Target, a putative hemerythrin-like metal-binding domain-containing protein from Terasakiella: MIEISWAYKKHSVGNDKLDEQHKMLLNLINQLFVQSSVLVNPEHDKGYGFILDALMKYVDGHLAYEESLLEQIGYADLDNHKIAHQKFLDKVQSLSLESADEGLKKDLVHFLMNWWENHIMTEDMKYKPFVEALSN

Starting nanobody: QVQLQESGGGLVQSGGSLRLSCAASRNILILDSIGWYRQAPGNQRELVASISFFGDTNYVDSVKGRFTISRDIAENTVYLQMNSLNPEDTAVYYCKGTLTYKGRRTDYWGKGTQVTVSS

The site is a mostly helical surface. The nanobody's CDR1 lies against target M24, N27, L28, F50 and A54, CDR2 reaches Y58, G61 and H62, and CDR3 meets F50, D53 and K57. Numbering is sequential along each chain, with no antibody scheme. All structures here are models, and every statement about binding is a prediction drawn from them.

Trial 1 combines R26Y in CDR1 with T100P and Y101G in CDR3, and the calculation strongly disfavors it. No reliable pose emerges. Tyrosine cannot keep R26's salt bridge to target D45, proline constrains a backbone that hydrogen-bonds to target K57, and glycine removes the ring lying on target G49, F50 and D53. Any of these could contribute.

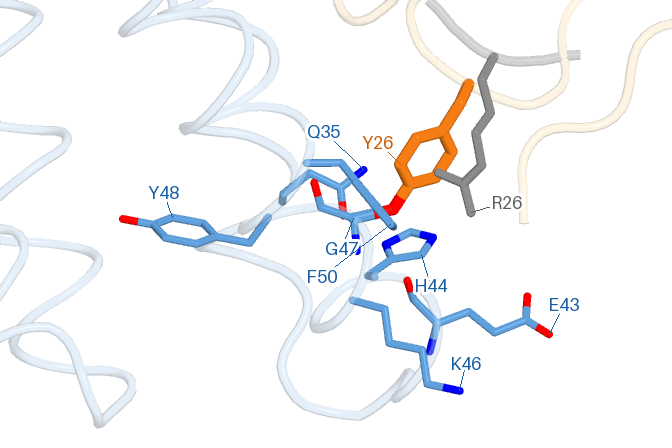
R26Y near target K46, Y48 and F50, with the old side chain gray, the new one orange and target residues blue. Dashes in these pictures mark polar contacts in a single prediction; the description keeps to bonds found in a majority of the models.

Trial 2, L99Q in CDR3, is predicted to stabilize the complex and is carried forward. Glutamine rests on target F50 just as leucine does, while binder F54 loses contact with target H62. The contacts do not explain the gain.

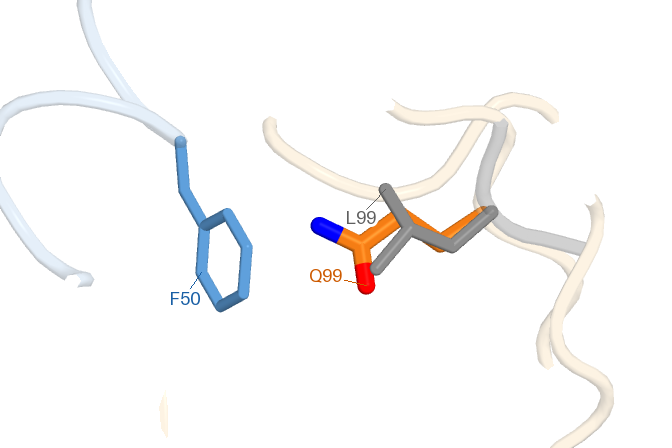
L99Q beside target F50.

In trial 3, R26K with Y101I is predicted to destabilize the complex severely. The model finds no dependable pose. Both original residues touch target F50, and the smaller, branched isoleucine may cover that surface poorly, though its effect cannot be separated from the lysine's.

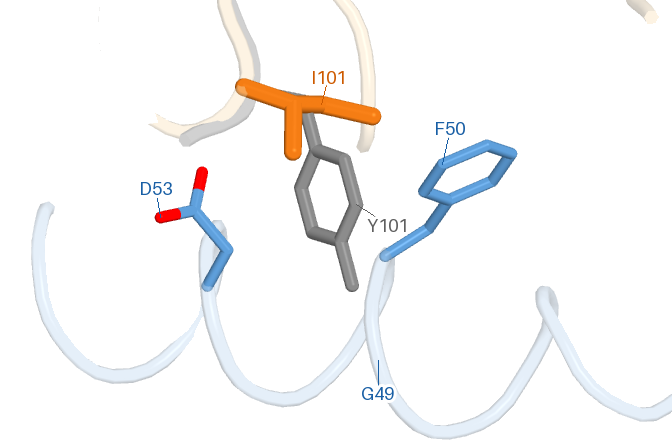
Y101I laid onto the parent's pose, with target G49, F50 and D53.

Trial 4 makes L29G in CDR1, which the calculation favors, and it joins the parent sequence. Leucine sits against target M24 and L28, whereas glycine only grazes them. Contacts appear elsewhere: binder N27 meets target Q31, framework I73 meets target N27, and binder D56 forms a salt bridge with target K17. Removing the side chain may let the nanobody settle differently against the helix.

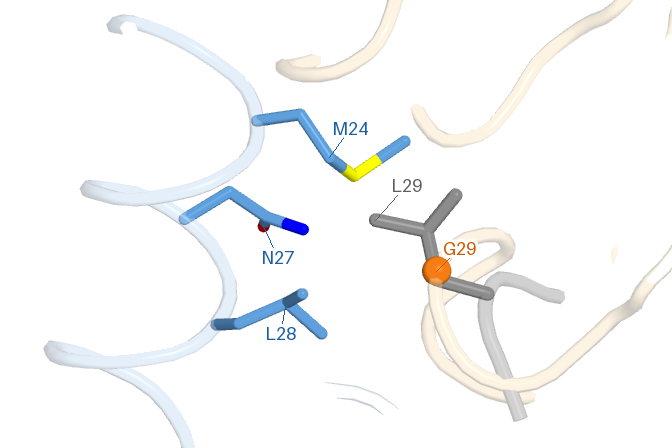
L29G with target M24, N27 and L28.

Trial 5 pairs the reversion G29L with F54S in CDR2, and is heavily disfavored by the calculation. Leucine returns to target M24 and L28, but the new D56 and I73 contacts vanish. Serine makes no lasting contact where phenylalanine covers target Y58 and G61, and binder F53 leaves target K57. Both mutations may carry a cost.

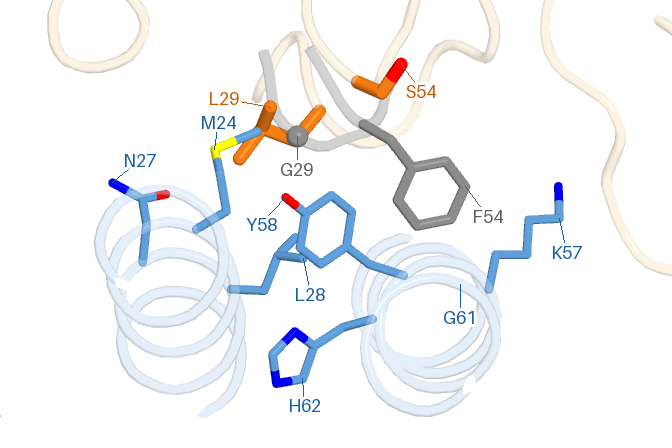
G29L and F54S with target M24, L28, Y58 and G61.

Trial 6 makes F54E alone, and a large destabilization is predicted. Glutamate merely brushes target K17 and Y58, giving up the ring's packing on Y58 and G61. This patch appears to need nonpolar cover, which a carboxylate supplies poorly.

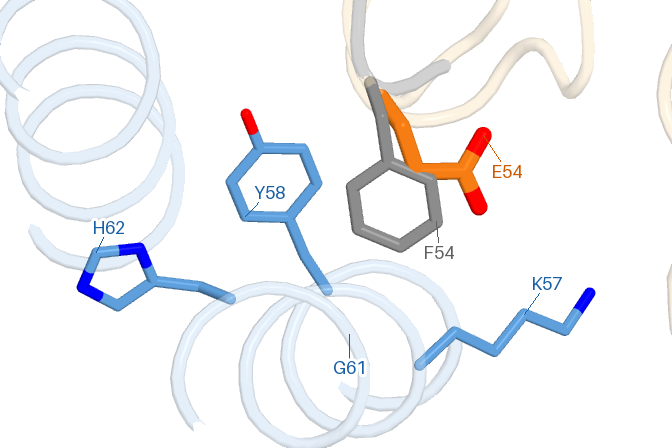
F54E with target K57, Y58, G61 and H62.

With T100D in trial 7, predicted stability is essentially unchanged, and the parent sequence keeps threonine. Both residues hydrogen-bond to target K57 through their backbone, which may be why the side-chain swap matters little.

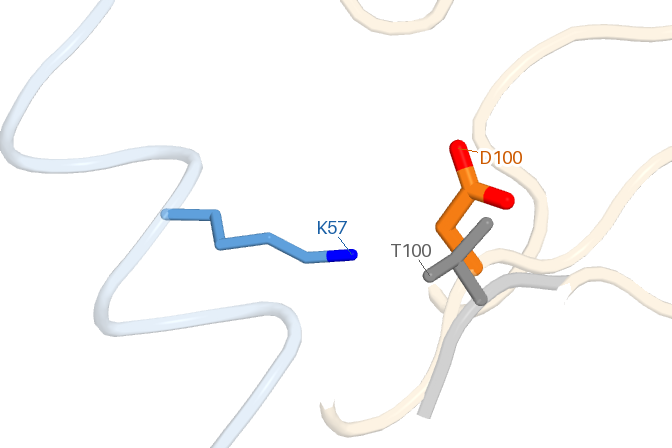
T100D beside target K57.

Trial 8 introduces F53Y and F54L in CDR2. The calculation favors the pair, and both are kept. Binder residue 53 narrows its packing from target A54, K57 and Y58 to Y58 alone, while binder I30 gains contact with A54. Leucine keeps target Y58 and G61, adds H62, and makes a backbone hydrogen bond to Q21. A compact hydrophobe may fit well here, although neither mutation is tested alone.

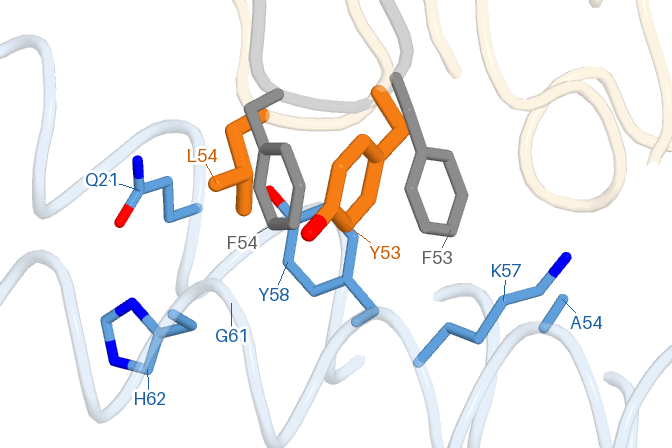
F53Y and F54L with target Q21, A54, K57, Y58, G61 and H62.

In trial 9, R26M, L31F and Y101R together are predicted to stabilize the complex, and all enter the parent sequence. Methionine maintains position 26's contact with target F50, and residue 31 has no persistent target contact before or after. Arginine gives up target G49 but still lies along F50 and D53, adding a salt bridge to D53. Binder N27 also gains packing on target N27 and L28 and a hydrogen bond to the former's backbone. The salt bridge is a plausible contributor, but the gain belongs to the set.

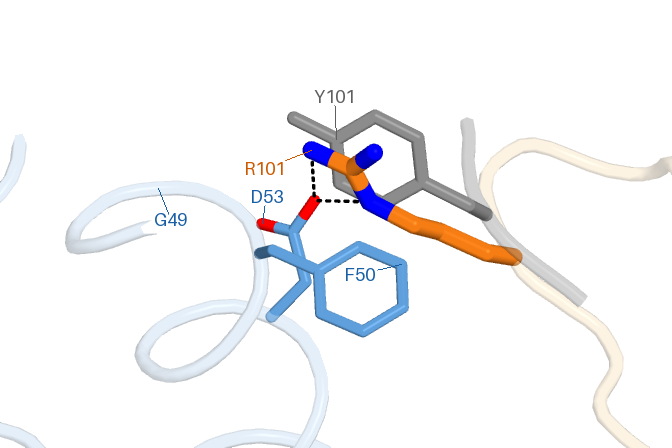
Y101R with target G49, F50 and D53.

Trial 10 combines D32I, L54F and R101P, and the predicted destabilization is large. No trustworthy pose is found. Isoleucine cannot keep D32's salt bridge to target K57, and proline cannot keep R101's to target D53. Phenylalanine at 54 is compatible with earlier poses, so the lost charges or proline's rigidity seem likelier causes.

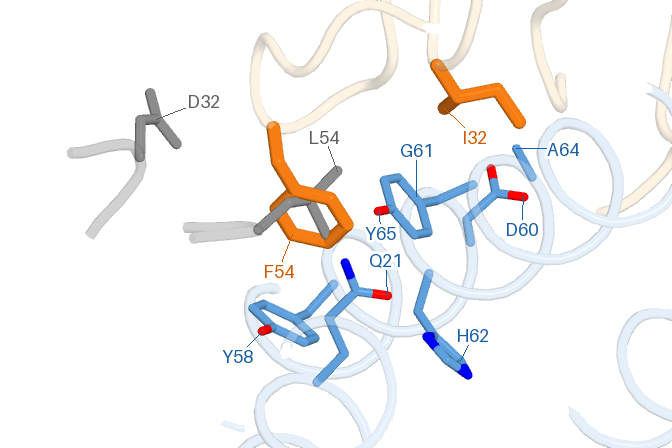
L54F and D32I with target Q21, Y58, D60, G61, H62 and Y65.

Trial 11 places N27Y, G29W and I30F in CDR1, a set the calculation disfavors. Tryptophan contacts target M24, L28, F50, I51 and A54 and hydrogen-bonds to target N27. However, tyrosine trades asparagine's bonds to target N27 for one to Q31, and residue 30 loses target A54. Binder M26 leaves target F50, and binder Y53 loses its bond to Y58 and its packing on G61. The added bulk may fill one patch while displacing its neighbors.

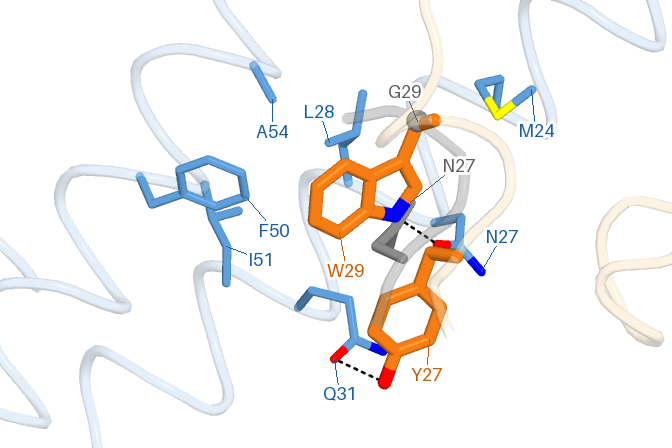
G29W and N27Y with target M24, N27, L28, Q31, F50, I51 and A54.

R101F, in trial 12, is predicted to destabilize the complex. The ring still lies on target F50 and D53, but the salt bridge is gone, and binder N27 and I73 lose some contacts around target N27. This single mutation suggests that arginine's charge adds something beyond packing.

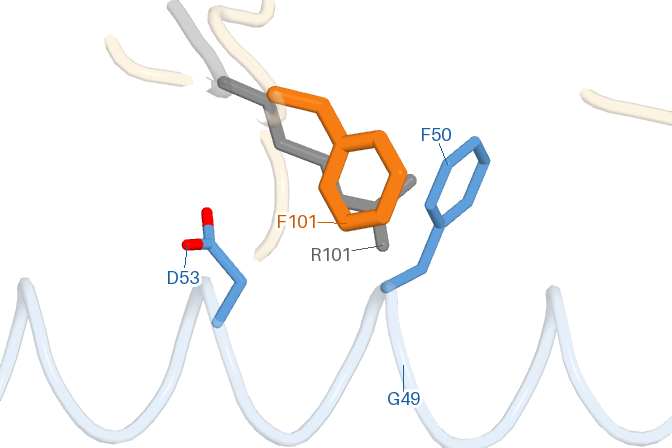
R101F with target G49, F50 and D53.

Trial 13 makes N27Y, I28T and Y53Q, and the calculation weighs heavily against them. The pose shifts. Tyrosine moves from target N27 and L28 to Q31 and V34, and threonine exchanges isoleucine's packing on target M24 for a backbone bond to Q31. Glutamine holds target Y58 but loses G61. Binder M26 and Q99 both leave target F50, and framework N76 loses its bond to target N27. Both variants containing N27Y are disfavored, though neither isolates it.

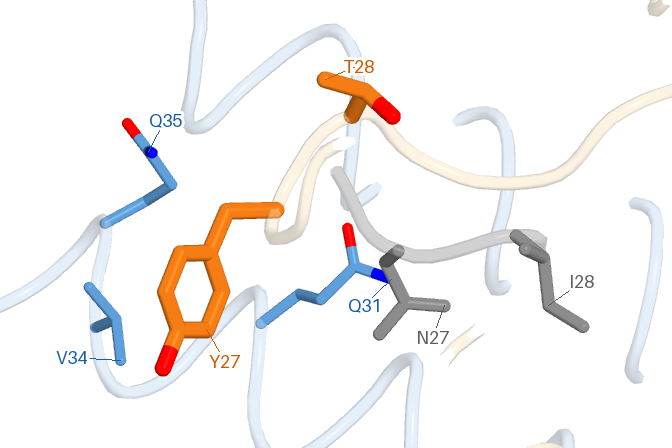
N27Y and I28T with target Q31, V34 and Q35, the parent laid onto the variant's pose.

Trial 14, G55E in CDR2, is predicted to destabilize the complex sharply. Glycine only skims target K17 and E20, while glutamate presses a negative charge against E20. Binder N27 loses part of its hold on target N27, and Y53 loses its bond to target Y58. Repulsion is a likely cause, perhaps compounded by lost backbone flexibility.

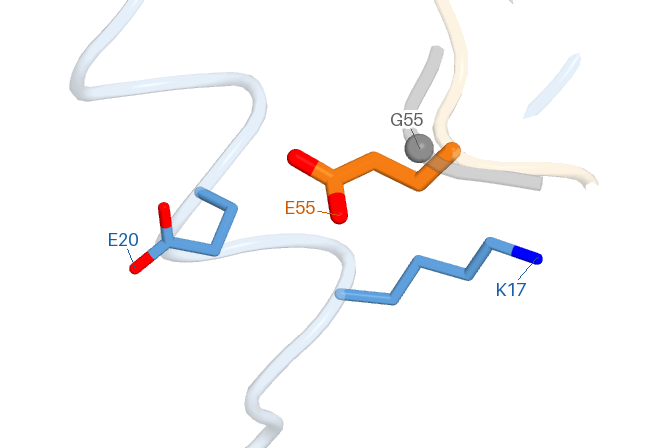
G55E with target K17 and E20.

Trial 15 combines I30V, L54Y and K102R, and is strongly disfavored by the calculation. Valine retains target F50 and A54, and arginine forms a salt bridge with target D53, which lysine scarcely reaches. Tyrosine, however, keeps only target G61, losing leucine's contacts with Q21, Y58 and H62, and binder Y53 slips off G61. The CDR2 losses probably outweigh the new charge pair.

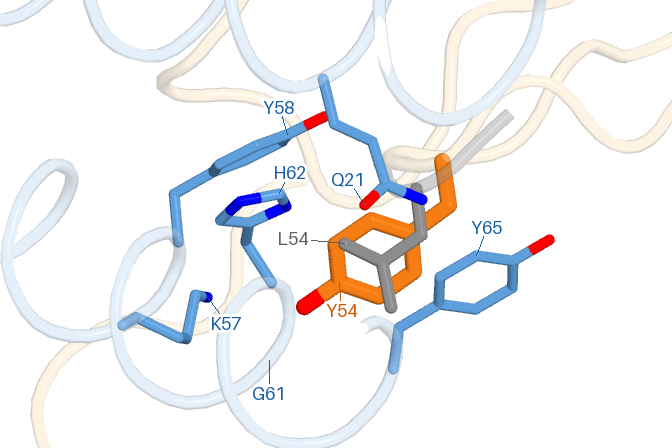
L54Y with target Q21, K57, Y58, G61, H62 and Y65.

The best design is the parent sequence from trial 9, carrying R26M, L29G, L31F, F53Y, F54L, L99Q and Y101R. Its interface is modeled with confidence, and the calculation favors it greatly over the start.

Final nanobody: QVQLQESGGGLVQSGGSLRLSCAASMNIGIFDSIGWYRQAPGNQRELVASISYLGDTNYVDSVKGRFTISRDIAENTVYLQMNSLNPEDTAVYYCKGTQTRKGRRTDYWGKGTQVTVSS

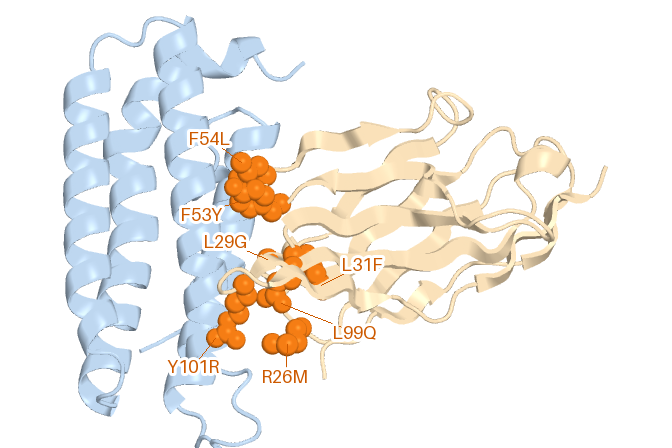
The final complex, with the target pale blue, the binder pale orange and side chains that differ from the start as orange spheres.

Against this target, the predictions favor nonpolar cover bordered by matched charges. Binder M26, I30, Q99 and R101 surround target F50, while Y53 and L54 cover target Y58 and G61. Position 54 appears to need a hydrophobe, with leucine in the best design. Glycine is favored over leucine at 29, in a pose where binder N27 and framework I73 and N76 engage target N27, and binder I28 meets M24. Arginine is preferred to phenylalanine at 101, opposite target D53. Binder D32, D56 and R71 pair with target K57, K17 and E20 respectively, though none is tested alone. Position 100 accepts threonine or aspartate. The predictions argue against glutamate at 54 or 55 and, less certainly because the mutations come in groups, against serine or tyrosine at 54, aromatic crowding of CDR1 at 27, 29 and 30, and proline at 100 or 101.